Q: The target is an SCP2 domain-containing protein from Actinomycetes.

Target sequence: MFTVVFMSSEHVSRMNNLLGSSPDVREACAALDRDYTIAYELHDGPDGGTVHWVLAFDRGTGARFSLEPVRTADLTYVGDWAAAIRTARAARAGEVTGADAFELRGDPSVPDRIADAYRTAQRVATIESELPSC

Starting binder: MDEYARRLYERYLERYRRLVERYRRKGYSDSQIRWILWFGYSNVPFEIPEKSDDDYDIVEEAYRQVRREFGL

Computed backbone of the complex, before any changes:
């Protein structure tokens, strides 16, 4: 039994398998008024490069993660890789901190518009993962 | 609501309240605070894979309550 590394290709692949096989995710995405994309741009990653984490909500096919950059997103969180890992570690400890380490770009009404689809995807695709050291 | 559920709800309610109050003291706009609050809420499944669907519902209700409470 392998625990995947957080934000790795295997992590994305396993989440996408769960998302792709979920009628609930597909139905929640079909109910959206349009397609949406949420992106993270995390600088100074493990090899010094930028880590991209993208979640797309497609009305026709459901939700899907990607590690590839997108040209535009409805919401983008820009920050440091280490800040993202600290945020993940804090959330596992029950805290809600670290948001002021990110630059927020996009339309502030998007969270309310995607809330049901986002929550449905979370319930389906959350899997055990190992946080990398930073 | 059982004791575990009530404690979880009250814990996240308190944490979200402190988050909103902290950023208001820092002079952030309501729009910015909505994003910061949503960021904190949305990270729960990102970081807590063992939390049950019931736990997620409880955390979501705390998030929605803080939004109502502060007019966000």
């Amino acid at each position: 039994m392998f625990t995947v590394v957080f934000m790795s290709s295997e992590h994305v692949s396993r989440m996408n398998n769960l998302l792709g096989s979920s009628p609930d995710v597909r139905e929640a995405c079909a109910a959206l008024d349009r397609d949406y994309t949420i992106a993270y741009e995390l600088h100074d990653g493990p090899d010094g490069g930028t880590v991209h984490w993208v979640l797309a909500f497609d009305r026709g096919t459901g939700a899907r993660f990607s590690l590839e950059p997108v040209r535009t997103a409805d919401l983008t969180y820009v920050g440091d890789w280490a800040a993202a890992i600290r945020t993940a570690r804090a959330a596992r400890a029950g805290e809600v901190t670290g948001a002021d380490a990110f630059e927020l770009r996009g339309d502030p009404s998007v969270p309310d518009r995607i809330a049901d689809a986002y929550r449905t995807a979370q319930r389906v695709a959350t899997i055990e993962s190992e946080l990398p050291s930073c | 609501m059982d004791e575990y559920a009530r404690r979880l709800y009250e814990r996240y309610l308190e944490r979200y309240r402190r988050l909103v109050e902290r950023y208001r003291r820092k002079g952030y706009s309501d729009s910015q605070i909505r994003w910061i609050l949503w960021f904190g809420y949305s990270n729960v499944p990102f970081e807590i894979p063992e939390k049950s669907d019931d736990d997620y519902d409880i955390v979501e209700e705390a998030y929605r309550q803080v939004r109502r409470e502060f007019g966000l």

All structures and effects on binding here are computed, not measured. What does W35V+N43R do?

A: Both are in binder helix 2, where W35 rests on target L75, L104, D107 and P108, and N43 grazes target Y40, T87 and A91. Predicted affinity is about level, so the starting design remains the incumbent. V35 meets target L104, P108 and P111, and R43 meets A91, perhaps an even trade.

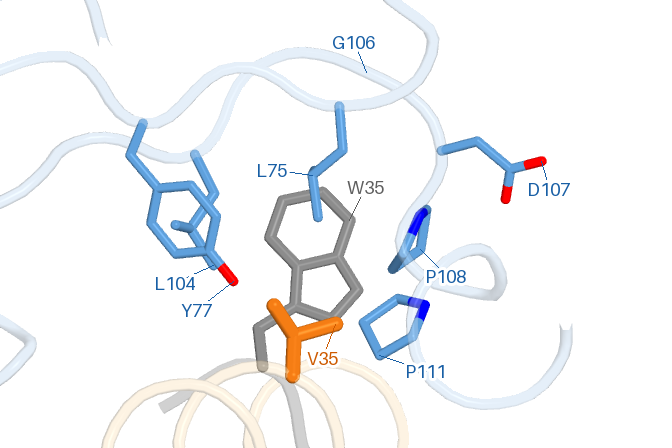
W35V near target L75, L104 and P108, with the old side chain gray, the new orange and target residues blue. Here and below, any dashes link polar atoms that lie close in one sampled model; the discussion ignores those that don't recur across predictions.

Q: What about F46W, in helix 2?

A: Binder F46 has no stable target contact. Predicted affinity rises, making this mutant the incumbent. W46 lies against target F65, Y118, Q122, A125 and T126 and hydrogen-bonds to Y118. The larger ring probably reaches farther, and adds a donor that phenylalanine lacks.

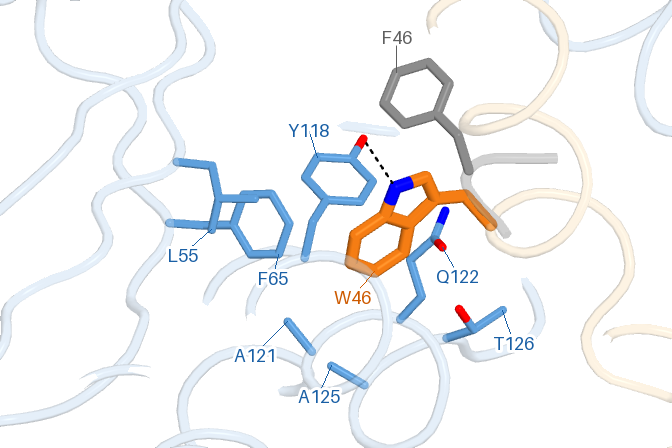
F46W near target F65, Y118 and Q122.

Q: And Y23W, in helix 1?

A: Binder Y23 hydrogen-bonds to target D100 and the backbone of A99 and D100. The swap is a large predicted loss. No reliable complex emerges, possibly because the tyrosine hydroxyl is gone.

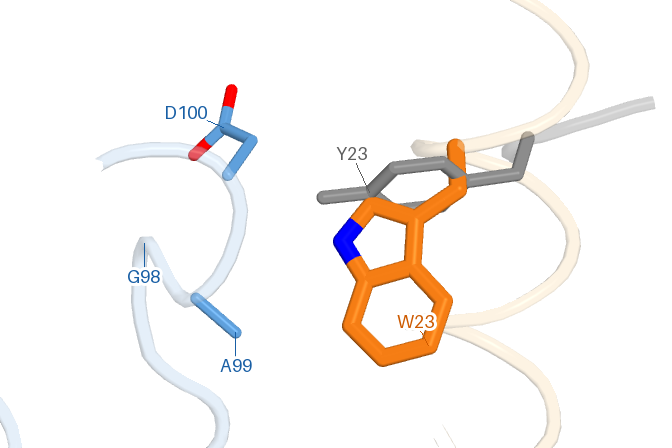
Y23W near target G98, A99 and D100.

Q: How does P45G+I48G fare?

A: Binder P45, in helix 2, touches target Q122, while loop residue I48 skims target A91 and R92. The mutant scores far above the incumbent and replaces it. The glycines make little contact, but binder I36, V44 and P49 gain target G98, V96 and G94, respectively. Added flexibility may let them settle, though neither swap can be credited alone.

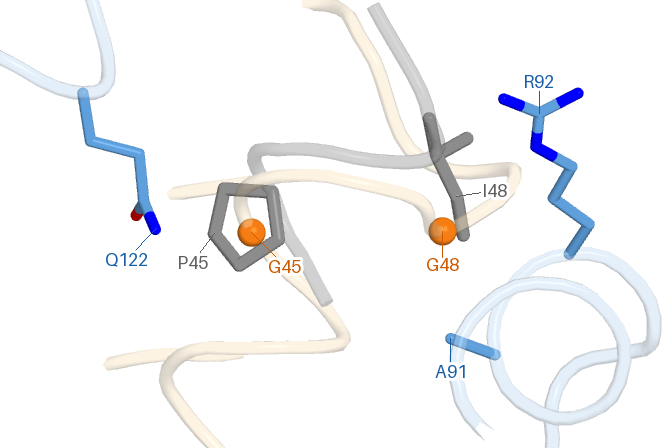
P45G+I48G near target A91, R92 and Q122.

Q: With F46W+P45G+I48G carried forward, what does L19V+N43R do?

A: Binder L19, in helix 1, brushes target V96 through G98, and N43 brushes target Y40, T87, A91 and T97. Predicted affinity falls. V19 touches target V96, while R43 hydrogen-bonds to target T87 and the A84 backbone. Binder W38 loses target I114, so disturbance elsewhere may outweigh the new bonds.

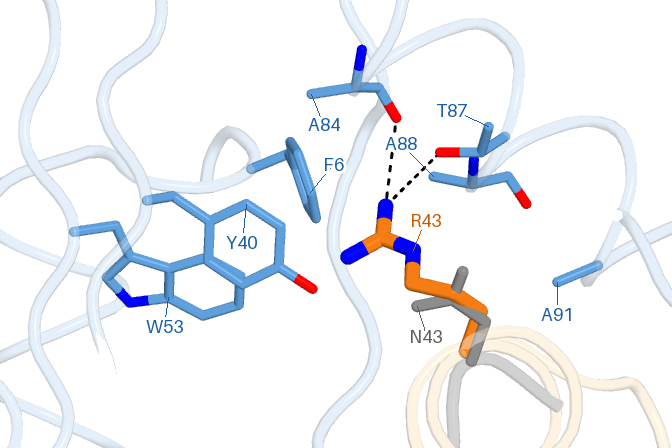
N43R near target A84, T87 and A88.

Q: And Y23W+F39T?

A: Binder Y23 bonds to target A99 and D100; F39, in helix 2, nestles among target Y40, Y77, T87, G98, A99 and F102. The mutant scores about level with the incumbent, which stays. W23 leans on target A99 and D100, and T39 hydrogen-bonds to target Y77, perhaps offsetting the lost contacts.

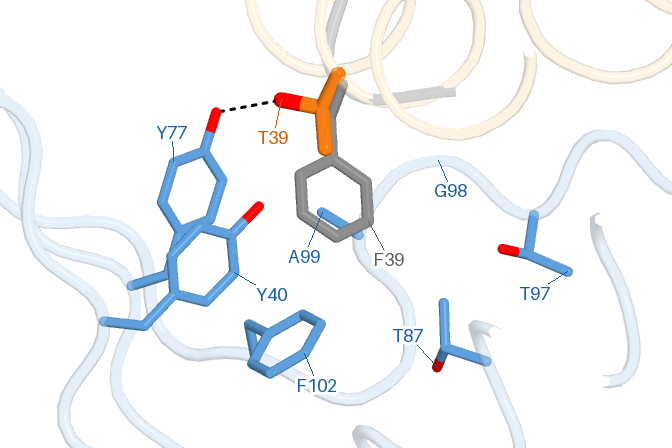
F39T near target Y40, Y77 and F102.

Q: What about I36A+F39T?

A: In binder helix 2, I36 touches target G98 and F39 occupies that aromatic pocket. Predicted affinity falls sharply. T39 again bonds to target Y77, but A36 hardly reaches the target. Shrinking both probably removes too much nonpolar contact.

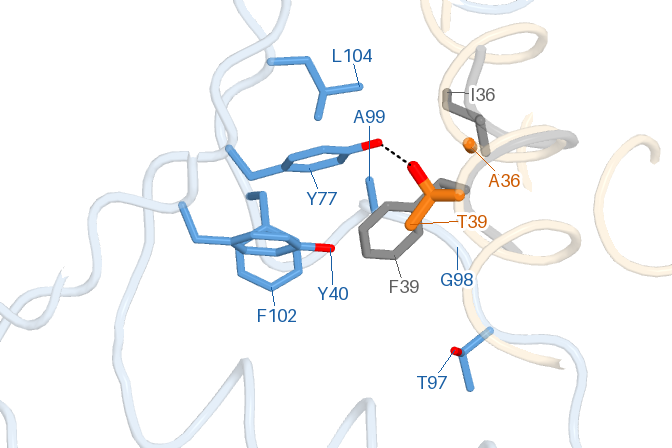
I36A+F39T near target Y77, G98 and A99.

Q: What happens with Y16V+W38M?

A: Binder Y16, in helix 1, covers target V96; W38, in helix 2, meets target L75, P111, I114 and Y118. The pair is expected to hurt badly. The binder cannot be placed reliably, and losing either ring could be responsible.

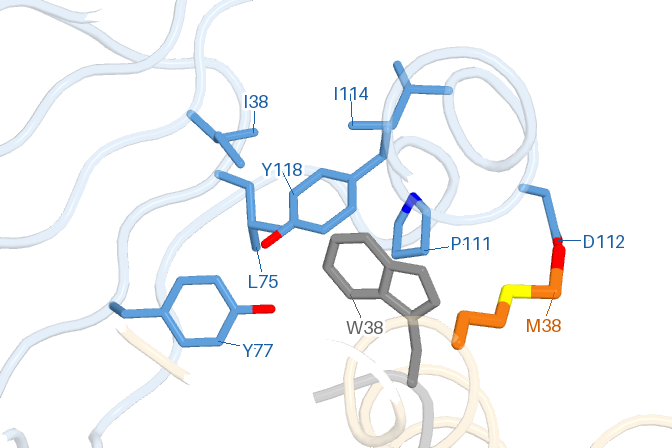
W38M near target L75, I114 and Y118.

Q: And W35R+Y41Q, in helix 2?

A: Binder W35 spans target L75, L104 through G106 and P108, and hydrogen-bonds to Y77. Binder Y41 grazes target V96 and R119. This mutant scores far below the incumbent, without a dependable binding mode. Arginine's charge may be unwelcome beside the leucines, though Y41Q could contribute.

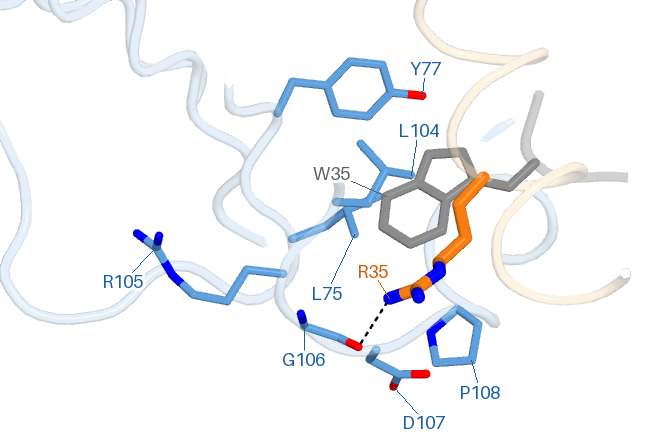
W35R near target L75, Y77 and L104.

Q: What does R15Y do in helix 1?

A: Binder R15 touches target V96 and hydrogen-bonds to the G94 backbone. The predicted loss is large. Y15 keeps target V96 but loses the bond, suggesting that arginine's flexible reach suits this loop.

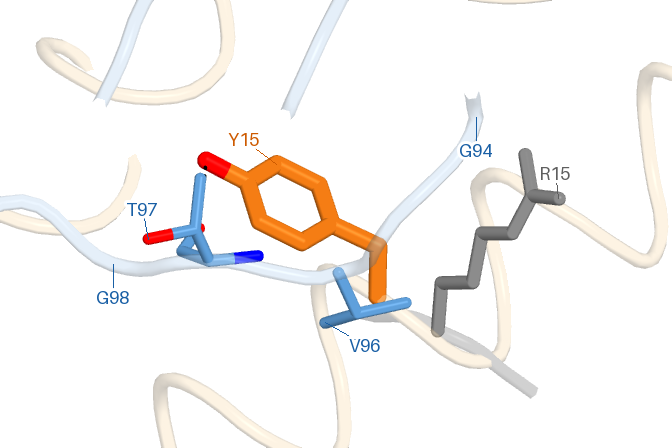
R15Y near target G94 and V96.

Q: How about P49N+R67E?

A: Binder loop residue P49 rests on target R92 and G94; R67, in helix 3, forms a salt bridge with target D112. Predicted affinity falls steeply, and the binder's placement is uncertain. Repulsion between the acids, a looser loop or both could explain it.

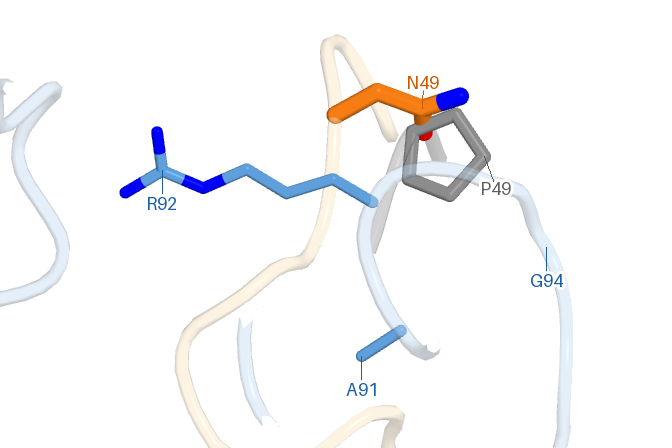
P49N laid onto the earlier design's pose, near target A91, R92 and G94.

Q: What about Y23W alone on the present incumbent?

A: Binder Y23 touches target G98 and bonds to A99 and D100. The swap is expected to hurt greatly, and no trustworthy pose results. Lost hydrogen bonds cannot be the whole explanation, since Y23W+F39T holds level. Perhaps the smaller threonine makes room for tryptophan.

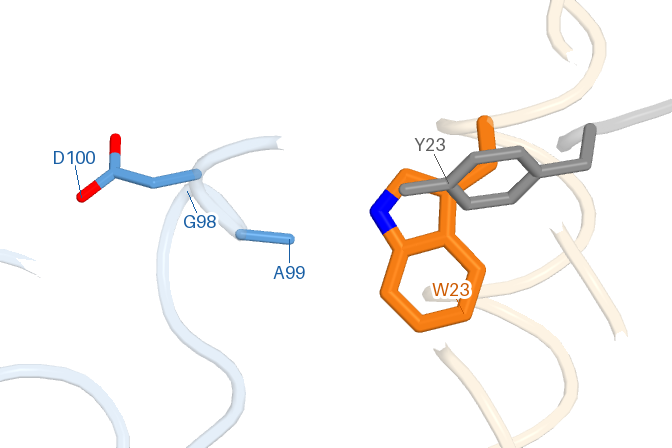
Y23W beside target G98, A99 and D100.

Q: And L19A+P49N?

A: Binder L19 skims target V96 through G98, and P49 meets target R92 and G94. The result is a large predicted loss. The pose shifts, with A19 against target V96 and N49 just reaching T126, while binder Y12 and R15 lose their V96 contacts. Proline may help hold the alignment, but its effect is not isolated.

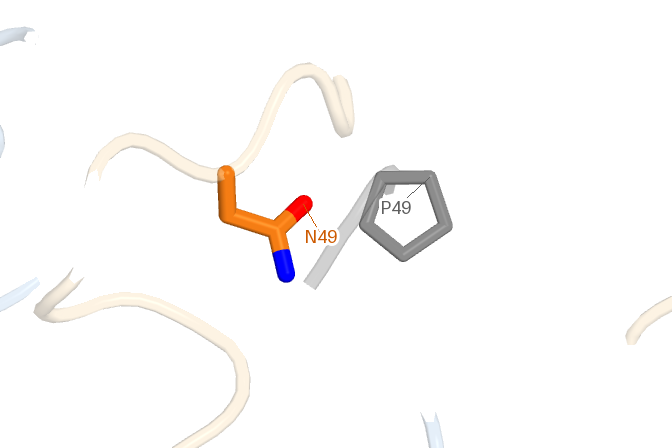
P49N with the old binder laid onto the new pose and no target residue close enough to draw.

Q: What comes of K26I+E47R?

A: Binder K26, in helix 1, pairs with target D100, and E47, in helix 2, with target R92. The mutant scores below the incumbent. I26 has no lasting contact and R47 sits against target R92, so the likely cost is the lost charge pairing.

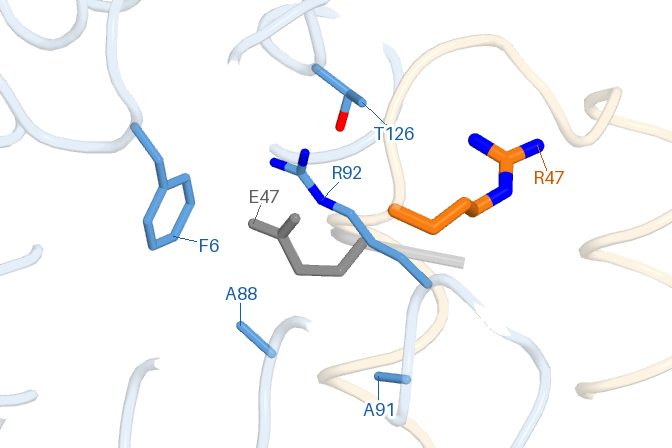
E47R near target A88 and R92.

Q: And F39W+E47K?

A: Binder F39 fills the pocket around target Y77, and E47 bridges to target R92. Predicted affinity falls a long way. W39 keeps most pocket contacts and hydrogen-bonds to target Y40, while K47 bonds to the target A91 backbone. Crowding, or a positive charge beside target R92, may outweigh those bonds.

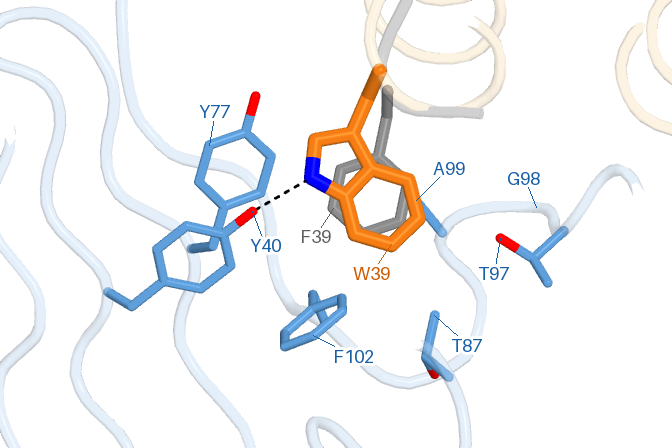
F39W near target Y40, Y77 and F102.

Q: What does K26Q do?

A: Binder K26 makes the salt bridge to target D100. The swap brings a large predicted loss, with no convincing complex. Neutral glutamine cannot replace the ion pair, which plausibly anchors helix 1, though the contacts do not explain why K26I+E47R suffers less.

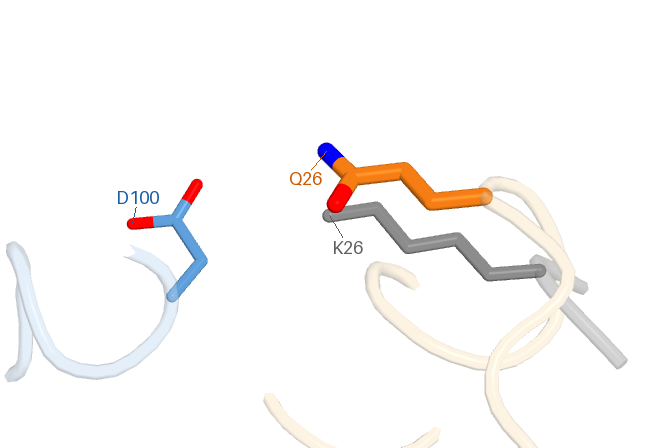
K26Q near target D100.

Q: How about E47Q?

A: Binder E47 touches target A88 and pairs with R92. Predicted affinity is essentially unchanged, and the incumbent stays. Q47 hydrogen-bonds to target R92 and adds contact with F6 and A91, so a neutral polar partner seems sufficient.

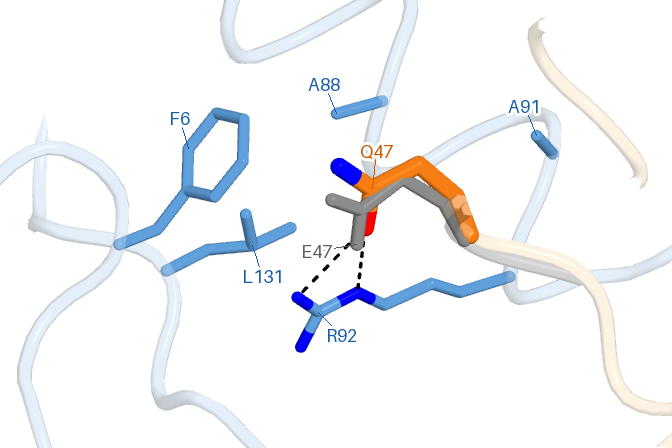
E47Q near target F6, A88 and R92.

Q: And F39L+P49V?

A: Binder F39 sits in the aromatic pocket, and P49 against target R92 and G94. The mutant scores far below the incumbent. L39 retains only target Y77 and A99, and V49 merely brushes target T126. An underfilled pocket and a displaced loop may both contribute.

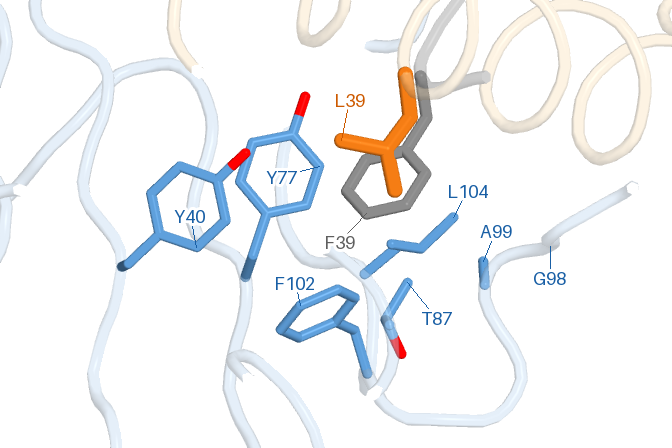
F39L near target Y77, A99 and F102.

Q: What about G40I, in helix 2?

A: Binder G40 lightly contacts target V96 and T97. The swap is expected to hurt severely. No reliable pose is found, probably because a branched side chain has no room beside that target loop.

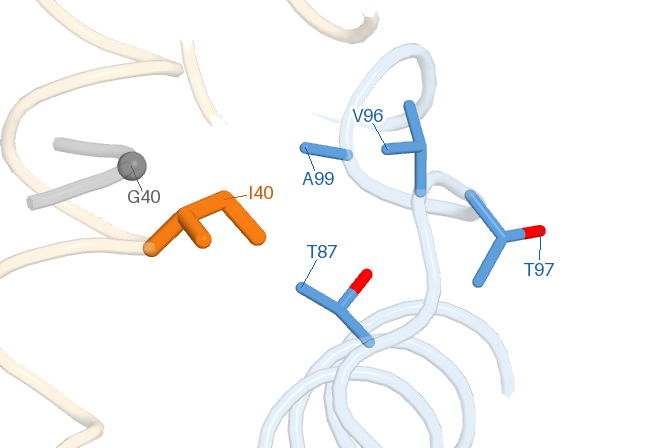
G40I near target T87, V96 and T97.

Q: Which design comes out best?

A: The one carrying F46W+P45G+I48G, which scores far above the start and has a confidently predicted interface.

Final sequence: MDEYARRLYERYLERYRRLVERYRRKGYSDSQIRWILWFGYSNVGWEGPEKSDDDYDIVEEAYRQVRREFGL

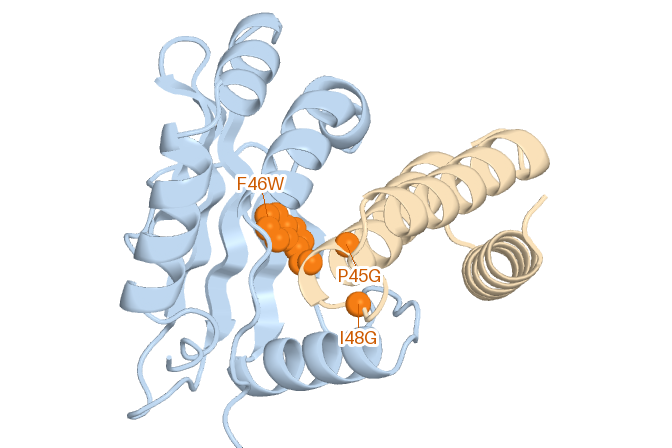
The final complex, with the target pale blue, the binder pale orange and side chains that differ from the start as orange spheres.

Q: So what does this target want from a binder?

A: The predictions favor an aromatic face on binder helix 2: W35 near target L104, W38 near target I114, F39 in the target Y77 pocket, and W46 bonding to target Y118. Only W46 is supported by a single swap, and positions 35 and 39 each tolerate a smaller residue in one pairing. Glycine is favored at binder position 40, and jointly at 45 and 48, with P49 retained.

Along the target loop from G94 to D100, they favor the hydrogen-bond donors of binder R15 and Y23 and the positive charge of K26. Glutamate or glutamine suits binder position 47, opposite target R92. In helix 3, the modelled salt bridges join binder D57 and E60 to target R123, E60 also to R119, and R67 to D112.

The predictions argue against bulk at binder position 40, tyrosine at 15, tryptophan alone at 23, removing the charge at 26, and shrinking 36 and 39 together. Charge reversals at 47 and 67 also look unfavorable, though they appear only alongside other swaps.